Substitutions in a minibinder against dynein light chain

A tryptophan stands out at this site on the target, dynein light chain from Cyclophyllidea. One helix of the starting 83-residue minibinder lies over it, while a binder strand pairs with a target strand. All structures and binding effects described here are computed, not measured.

Target sequence: MPHAKAYVKQADMLDQMQQEAVNHAYEALHCNTQYMDIAKHLRTHFDHCYGPSWSCVVGKDFGTSITGITALAFAMSAGRYRKSEAKAVIKETDMLEELQQQAANCAYEALQHHQQYMDIARYVRKRFDDLYGPSWSCVVGADFGASFAYEKKHLISFQMKGKTFLLFRGA

Starting binder: MSYAGLTPDERQAVFRERLKTMTMEEFLADRKAQFEERAAARKARGTTLVKKKSISGSRNPDGSEFSAETDETLTDDELEARM

Structure prediction before any mutation:
């Protein structure tokens, strides 16, 4: 997009790799229309060049708590979104039912104590690390796409109170 | 496990400090070591990775319930300055 700009929110990588990531993000923005596809493009590139397993998040409105793996987060123009109240709605999961319920409970608790996406994501991630062992990752937001490898049966994406939660046990 | 016993936040803090002085070779070795550590833990749990997953966290393009209010409007020059 000619007037769209991307900036790095998080990059746990060497400085020279960070510049490479920014350059590829600009290329991906011109070739893809959905954040999910841009994230996939970046992840695929970095997995190929630097080995598995990278996690990549791209979007306008999100916060992350990703353990030990470099996340690339790019923001477009900032905007404020009007929230809608809704009960938890599962969008995708391969978790067993008990784990799904725990994810929803943790998200509800996080929302009662925190307002910022990153704080909400950190709360949920820490809770799952404590309950089930490391290495959980959580993304919370209204507008993002992500690409990653995860441990089978340890993924859930759901909406609650106008926010999308993505919780997974990463590679 | 060089990071054994650390909380995920502590592990991240140690890693970020080390990044300040790592060479590329050290960085790749550290990534490999962490990946192998996690692979061993997965093997102990009897689980495997799903190779690829991509997920949208955005509202439907239809957007029927979604509305946006902009707190800040930036000119093209201001947006570029933030890059």
């Amino acid at each position: 997009m000619p007037h769209a700009k991307a900036y790095v929110k998080q990059a746990d990588m060497l400085d020279q790799m960070q510049q490479e990531a920014v350059n590829h993000a600009y290329e991906a923005l011109h070739c893809n229309t959905q954040y999910m596809d841009i994230a996939k493009h970046l992840r695929t590139h970095f997995d190929h060049c630097y080995g598995p397993s990278w996690s990549c998040v791209v979007g306008k409105d999100f916060g992350t708590s990703i353990t030990g793996i470099t996340a690339l987060a790019f923001a477009m123009s900032a905007g404020r979104y009007r929230k809608s109240e809704a009960k938890a709605v599962i969008k995708e999961t391969d978790m067993l039912e008990e784990l799904q319920q725990q994810a929803a409970n943790c998200a509800y608790e996080a929302l009662q104590h925190h307002q910022q996406y990153m704080d909400i994501a950190r709360y949920v991630r820490k809770r799952f690390d404590d309950l089930y062992g490391p290495s959980w990752s959580c993304v919370v937001g209204a507008d993002f796409g992500a690409s990653f490898a995860y441990e089978k049966k340890h993924l859930i994406s759901f909406q609650m109170k106008g926010k999308t939660f993505l919780l997974f046990r990463g590679a | 496990m060089s990071y054994a016993g650390l909380t995920p936040d502590e592990r991240q803090a140690v890693f970020r400090e080390r990044l300040k002085t790592m060479t590329m070779e050290e960085f790749l070795a550290d990534r490999k070591a962490q990946f192998e550590e996690r692979a061993a833990a997965r093997k102990a749990r009897g689980t495997t990775l799903v190779k690829k997953k991509s997920i949208s966290g955005s509202r439907n393009p239809d957007g029927s319930e979604f509305s946006a209010e902009t707190d800040e409007t930036l000119t093209d020059d201001e947006l570029e300055a933030r890059m």

Each trial makes substitutions in the current lead, the best binder so far.

1. Problem: M1Q and D30E replace loop and second-helix residues that lack steady target contacts. Would you expect them to loosen the binder's hold? Solution: No, the predicted hold tightens, and both are kept. E30 grazes target I69, which binder F27 and Q34 now also engage, so the benefit may be indirect.

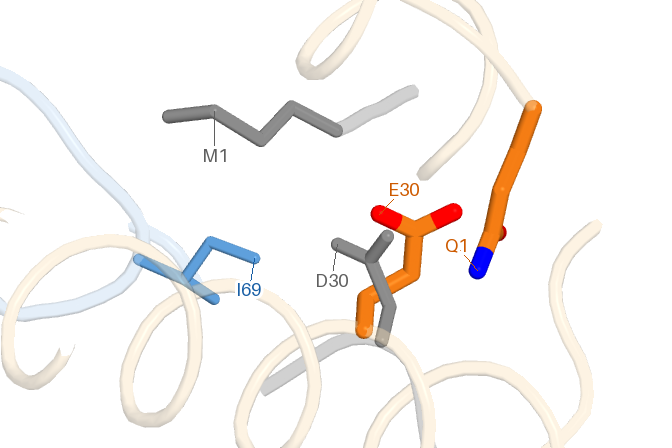
D30E and M1Q with target I69, showing old side chains in gray, new ones in orange and target residues in blue. Here and below, any dashes link polar atoms that lie close in one sampled model; the text counts only contacts that most of the models share.

2. Problem: G57Y and F66P alter loop residues: G57 pairs backbones with target F144, and F66 touches target K91 and E92. True or false: the binder now falls behind the current lead. Solution: False; predicted binding is similar, and neither is kept. Y57 adds packing against target V89, F144 and L166, while P66 loses contact, so the effects may cancel.

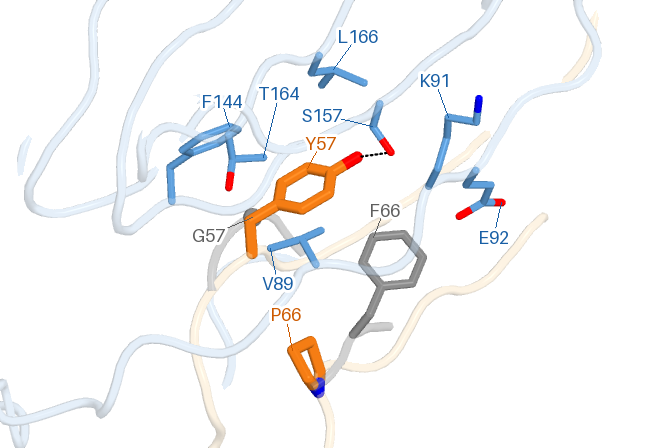
G57Y and F66P with target V89, K91, E92, F144 and L166.

3. Problem: K51Q and K52M change the first strand, where K51 touches target Y150 and K152, and K52 salt-bridges target D47 beside R43. Would they make the binder better? Solution: Probably, yes; predicted binding improves, and both are kept. Q51 adds a hydrogen bond to target Y150, and M52 rests against R43. Removing positive charge near target R43 and K152 plausibly outweighs the lost salt bridge.

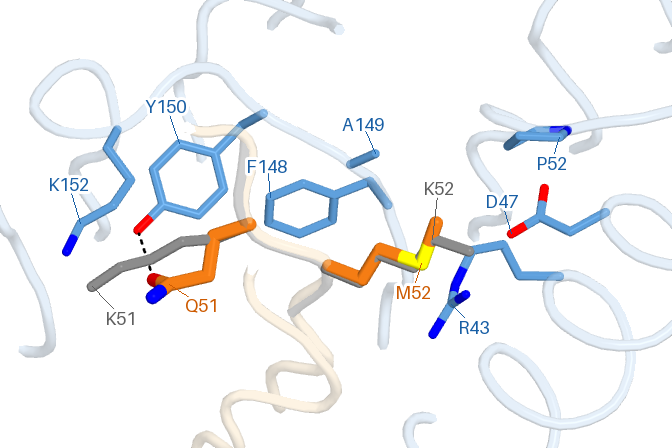
K51Q and K52M with target R43, D47, Y150 and K152.

4. Problem: D9Q replaces a first-helix residue salt-bridged to target R125, and R82V a third-helix residue lying against target P52. Would you expect them to loosen the hold? Solution: Yes, the predicted hold loosens greatly, and both are rejected. Q9 touches target K126 without a salt bridge, and V82 has no steady contact. Either loss could be responsible.

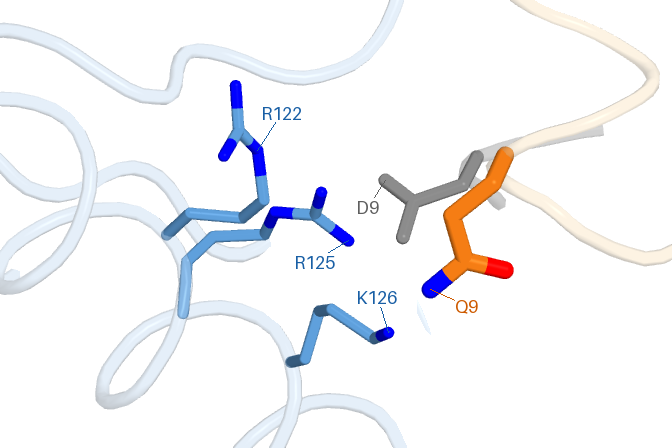
D9Q with target R122, R125 and K126.

5. Problem: M22A and L49A shorten loop residues: M22 brushes target L14, while L49 packs and pairs backbones with target K152. True or false: the binder no longer matches the current lead. Solution: True, it is predicted to bind less well, and neither is kept. Both alanines retain those contacts. Binder R16 loses its salt bridge to target D12, but the contacts offer no clear explanation.

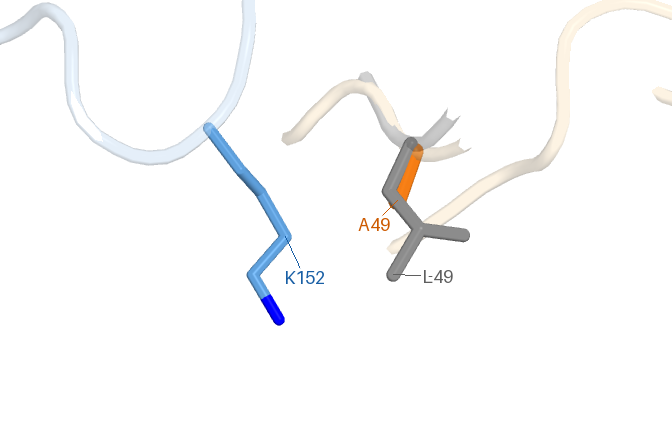
L49A with target K152.

6. Problem: P8R replaces a first-helix proline touching target D129, and F66W enlarges the ring against target K91. Would they improve the binder? Solution: Probably not; predicted binding looks unchanged, and the current lead stays. R8 salt-bridges target D129, and W66 also reaches target S157. Repulsion between R8 and target R125 may offset these gains.

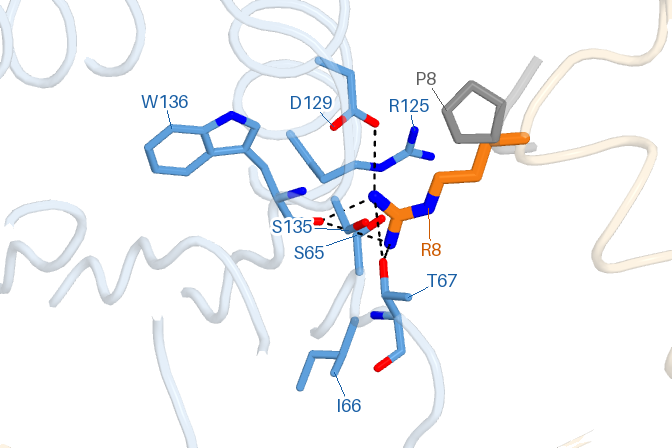
P8R with target T67, R125, D129 and W136.

7. Problem: F15M and R16D alter the first helix, where F15 touches target I69 and R16 salt-bridges target D12. Would you expect a looser hold? Solution: No, the modelled hold is about the same, and neither is kept. M15 still meets target I69, while D16 puts negative charge beside D12. That salt bridge therefore seems dispensable.

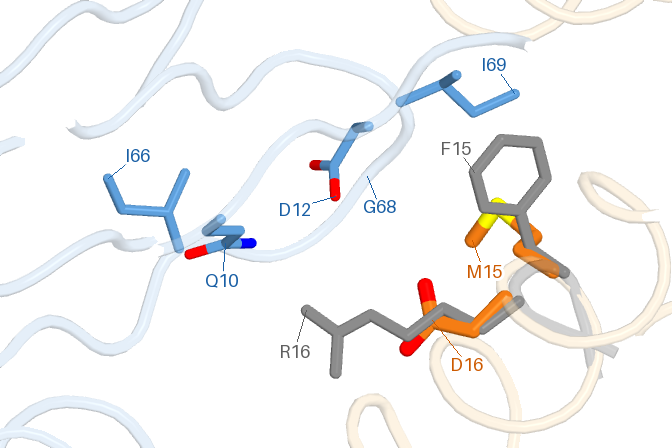
F15M and R16D with target D12 and I69.

8. Problem: R16Y replaces the same partner of target D12, and R38K a second-helix arginine hydrogen-bonded to the target backbone at T67 and A171. True or false: binding falls below the current lead's. Solution: False; computed binding is comparable, and neither is kept. Y16 hydrogen-bonds to target Q10 and D12, while K38 only skims the target. The new bonds may compensate, or the old ones may matter little.

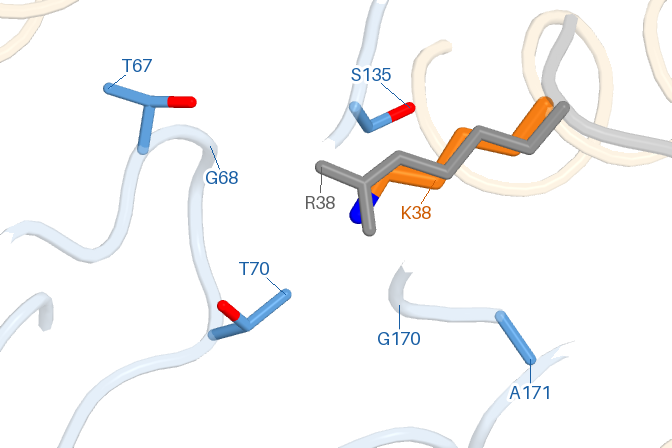
R38K with target T67, S135 and A171.

9. Problem: L49V and A68L change loop residues touching target K152 and E92, respectively. Would they make the binder better? Solution: Probably not; predicted binding looks worse, and both are rejected. Each retains its contacts, leaving the cause unclear, though binder K53 and S54 lose some of theirs. Both trials that shorten L49 fare worse, hinting that leucine suits this position, but neither isolates it.

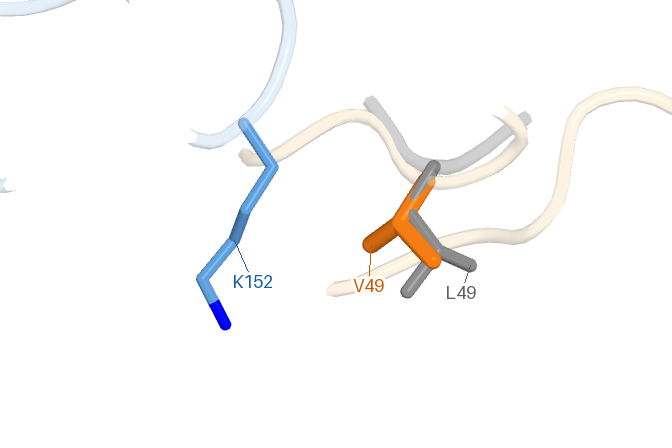
L49V with target K152.

10. Problem: R38K and F66Y replace the arginine bonded to the target backbone at T67 and A171 and the ring against target K91. Would you expect them to loosen the hold? Solution: No, the predicted hold is essentially unchanged, and neither is kept. K38 again makes only glancing contact, while Y66 adds a hydrogen bond to target S157. This second neutral result suggests that R38's bonds are not essential.

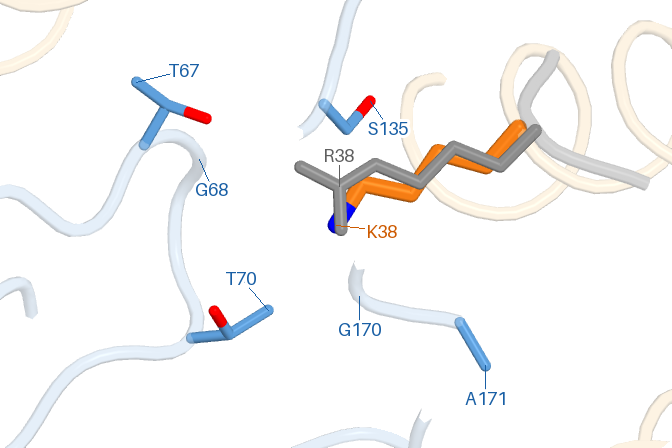
R38K with target T67, T70, S135 and A171.

11. Problem: K53I replaces a strand lysine that salt-bridges target E92 and lies against F148, Y150 and L155. A68P changes a loop residue also touching target E92. True or false: the binder now binds less well than the current lead. Solution: False; it is predicted to bind better, and both are kept. I53 retains backbone pairing and packing against target F148 and Y150, and P68 still touches E92. Isoleucine may suit the strand and its aromatic neighbors, and proline may stiffen the loop; their contributions cannot be separated.

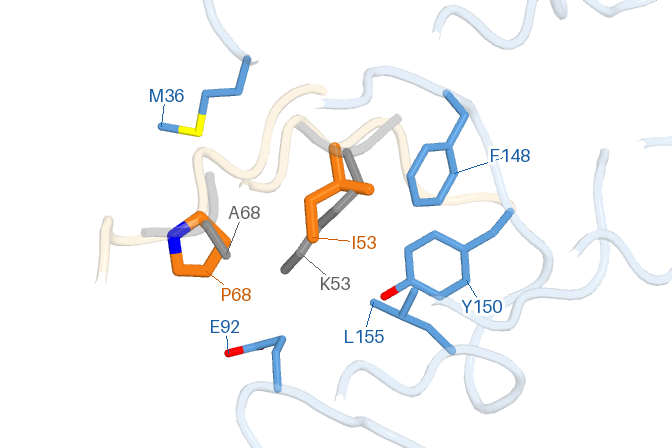
K53I and A68P with target E92, F148, Y150 and L155.

12. Problem: I53M and I55M alter strand residues that share target F148, with I53 also touching target Y150, and I55 target E92 and L166. Would they improve the binder? Solution: Probably not; computed binding looks unchanged, and the isoleucines stay. Both methionines preserve backbone pairing and contact with target F148, and they reach L155 and S157, respectively. This surface apparently accepts either hydrophobic shape.

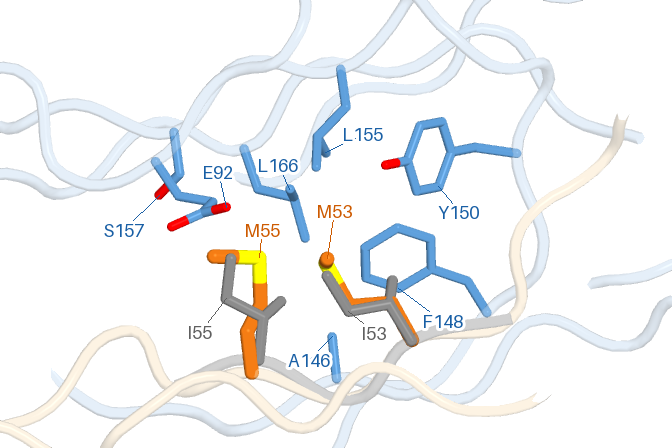
I53M and I55M with target F148, Y150, L155, S157 and L166.

13. Problem: F27I and R42L change the second helix. F27 nestles among target M13, L14, M17, W54 and I69, while R42 touches target E151 and A171. Would you expect a looser hold? Solution: Yes, the predicted hold is far looser, and both are rejected. I27 reaches only target L14, and L42 only E151. An underfilled hydrophobic pocket is a likely cause, although R42L may contribute.

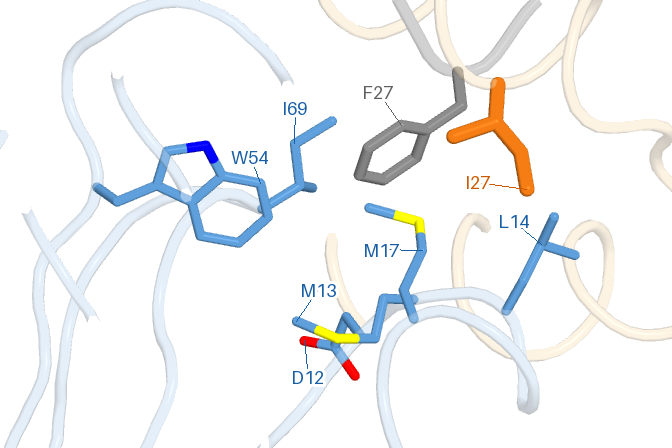
F27I with target M13, L14, M17, W54 and I69.

14. Problem: R31L replaces a second-helix arginine that covers target W54 and hydrogen-bonds to the target backbone at Y50, G51, P52 and I69. P61E changes a loop residue without steady contact. True or false: the binder falls behind the current lead. Solution: False; it is predicted to bind about as well, and neither is kept. L31 lies against target W54 and T70, and E61 remains unengaged. Nonpolar packing may make up for the lost hydrogen bonds.

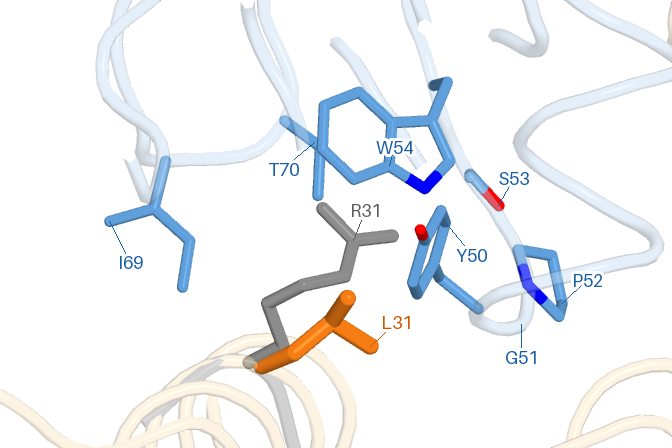
R31L with target Y50, G51, P52, W54, I69 and T70.

15. Problem: L28V and Q34M alter the second helix, where L28 grazes target Y50, and Q34 touches target G68 and hydrogen-bonds to the I69 backbone. Would they make the binder better? Solution: Probably not; predicted binding looks unchanged, and neither is kept. V28 has no steady contact, while M34 lies along target G68, I69 and T70, perhaps trading the hydrogen bond for comparable packing.

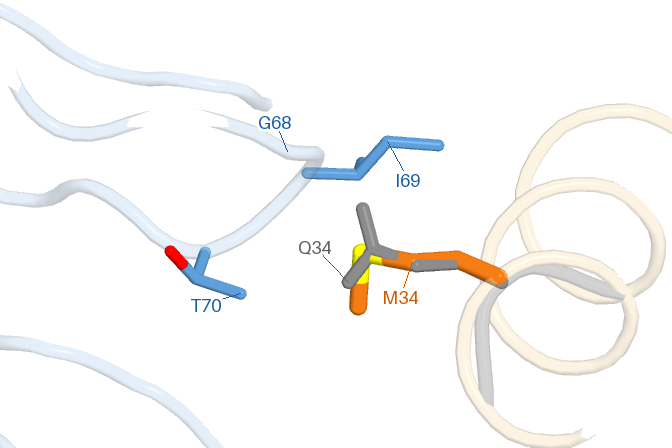
Q34M with target G68, I69 and T70.

The best design comes from trial 11 and carries M1Q, D30E, K51Q, K52M, K53I and A68P. It is predicted to bind far better than the start, with a confidently modelled interface.

Final binder: QSYAGLTPDERQAVFRERLKTMTMEEFLAERKAQFEERAAARKARGTTLVQMISISGSRNPDGSEFSPETDETLTDDELEARM

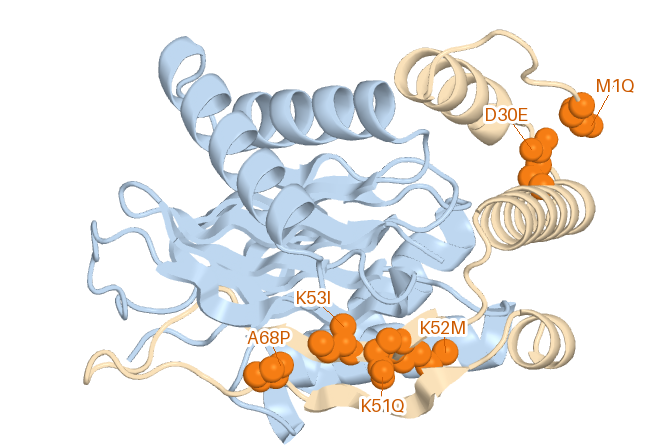
The final complex, with the target pale blue, the binder pale orange and side chains that differ from the start as orange spheres.

The predictions favor a binder strand paired with target residues F144 to Y150, carrying uncharged side chains at binder positions 51 and 52 and hydrophobic ones, isoleucine or methionine, at 53 and 55 against target F148. In the binder's helices, they favor phenylalanine at 27 in the pocket beside target W54 and an acid at 9 facing target R125. In its loops, they favor leucine at 49 and proline at 68. Each preference is inferred from paired substitutions.

Binder positions 16, 31, 34, 38 and 66 tolerate the replacements tried, and extra contacts alone do not ensure better predicted binding. The predictions argue against positive charge beside target R43, shortening binder F27 or L49, and neutralizing D9. Binder R42 and R82 are also best retained, since replacing each accompanies a large predicted loss.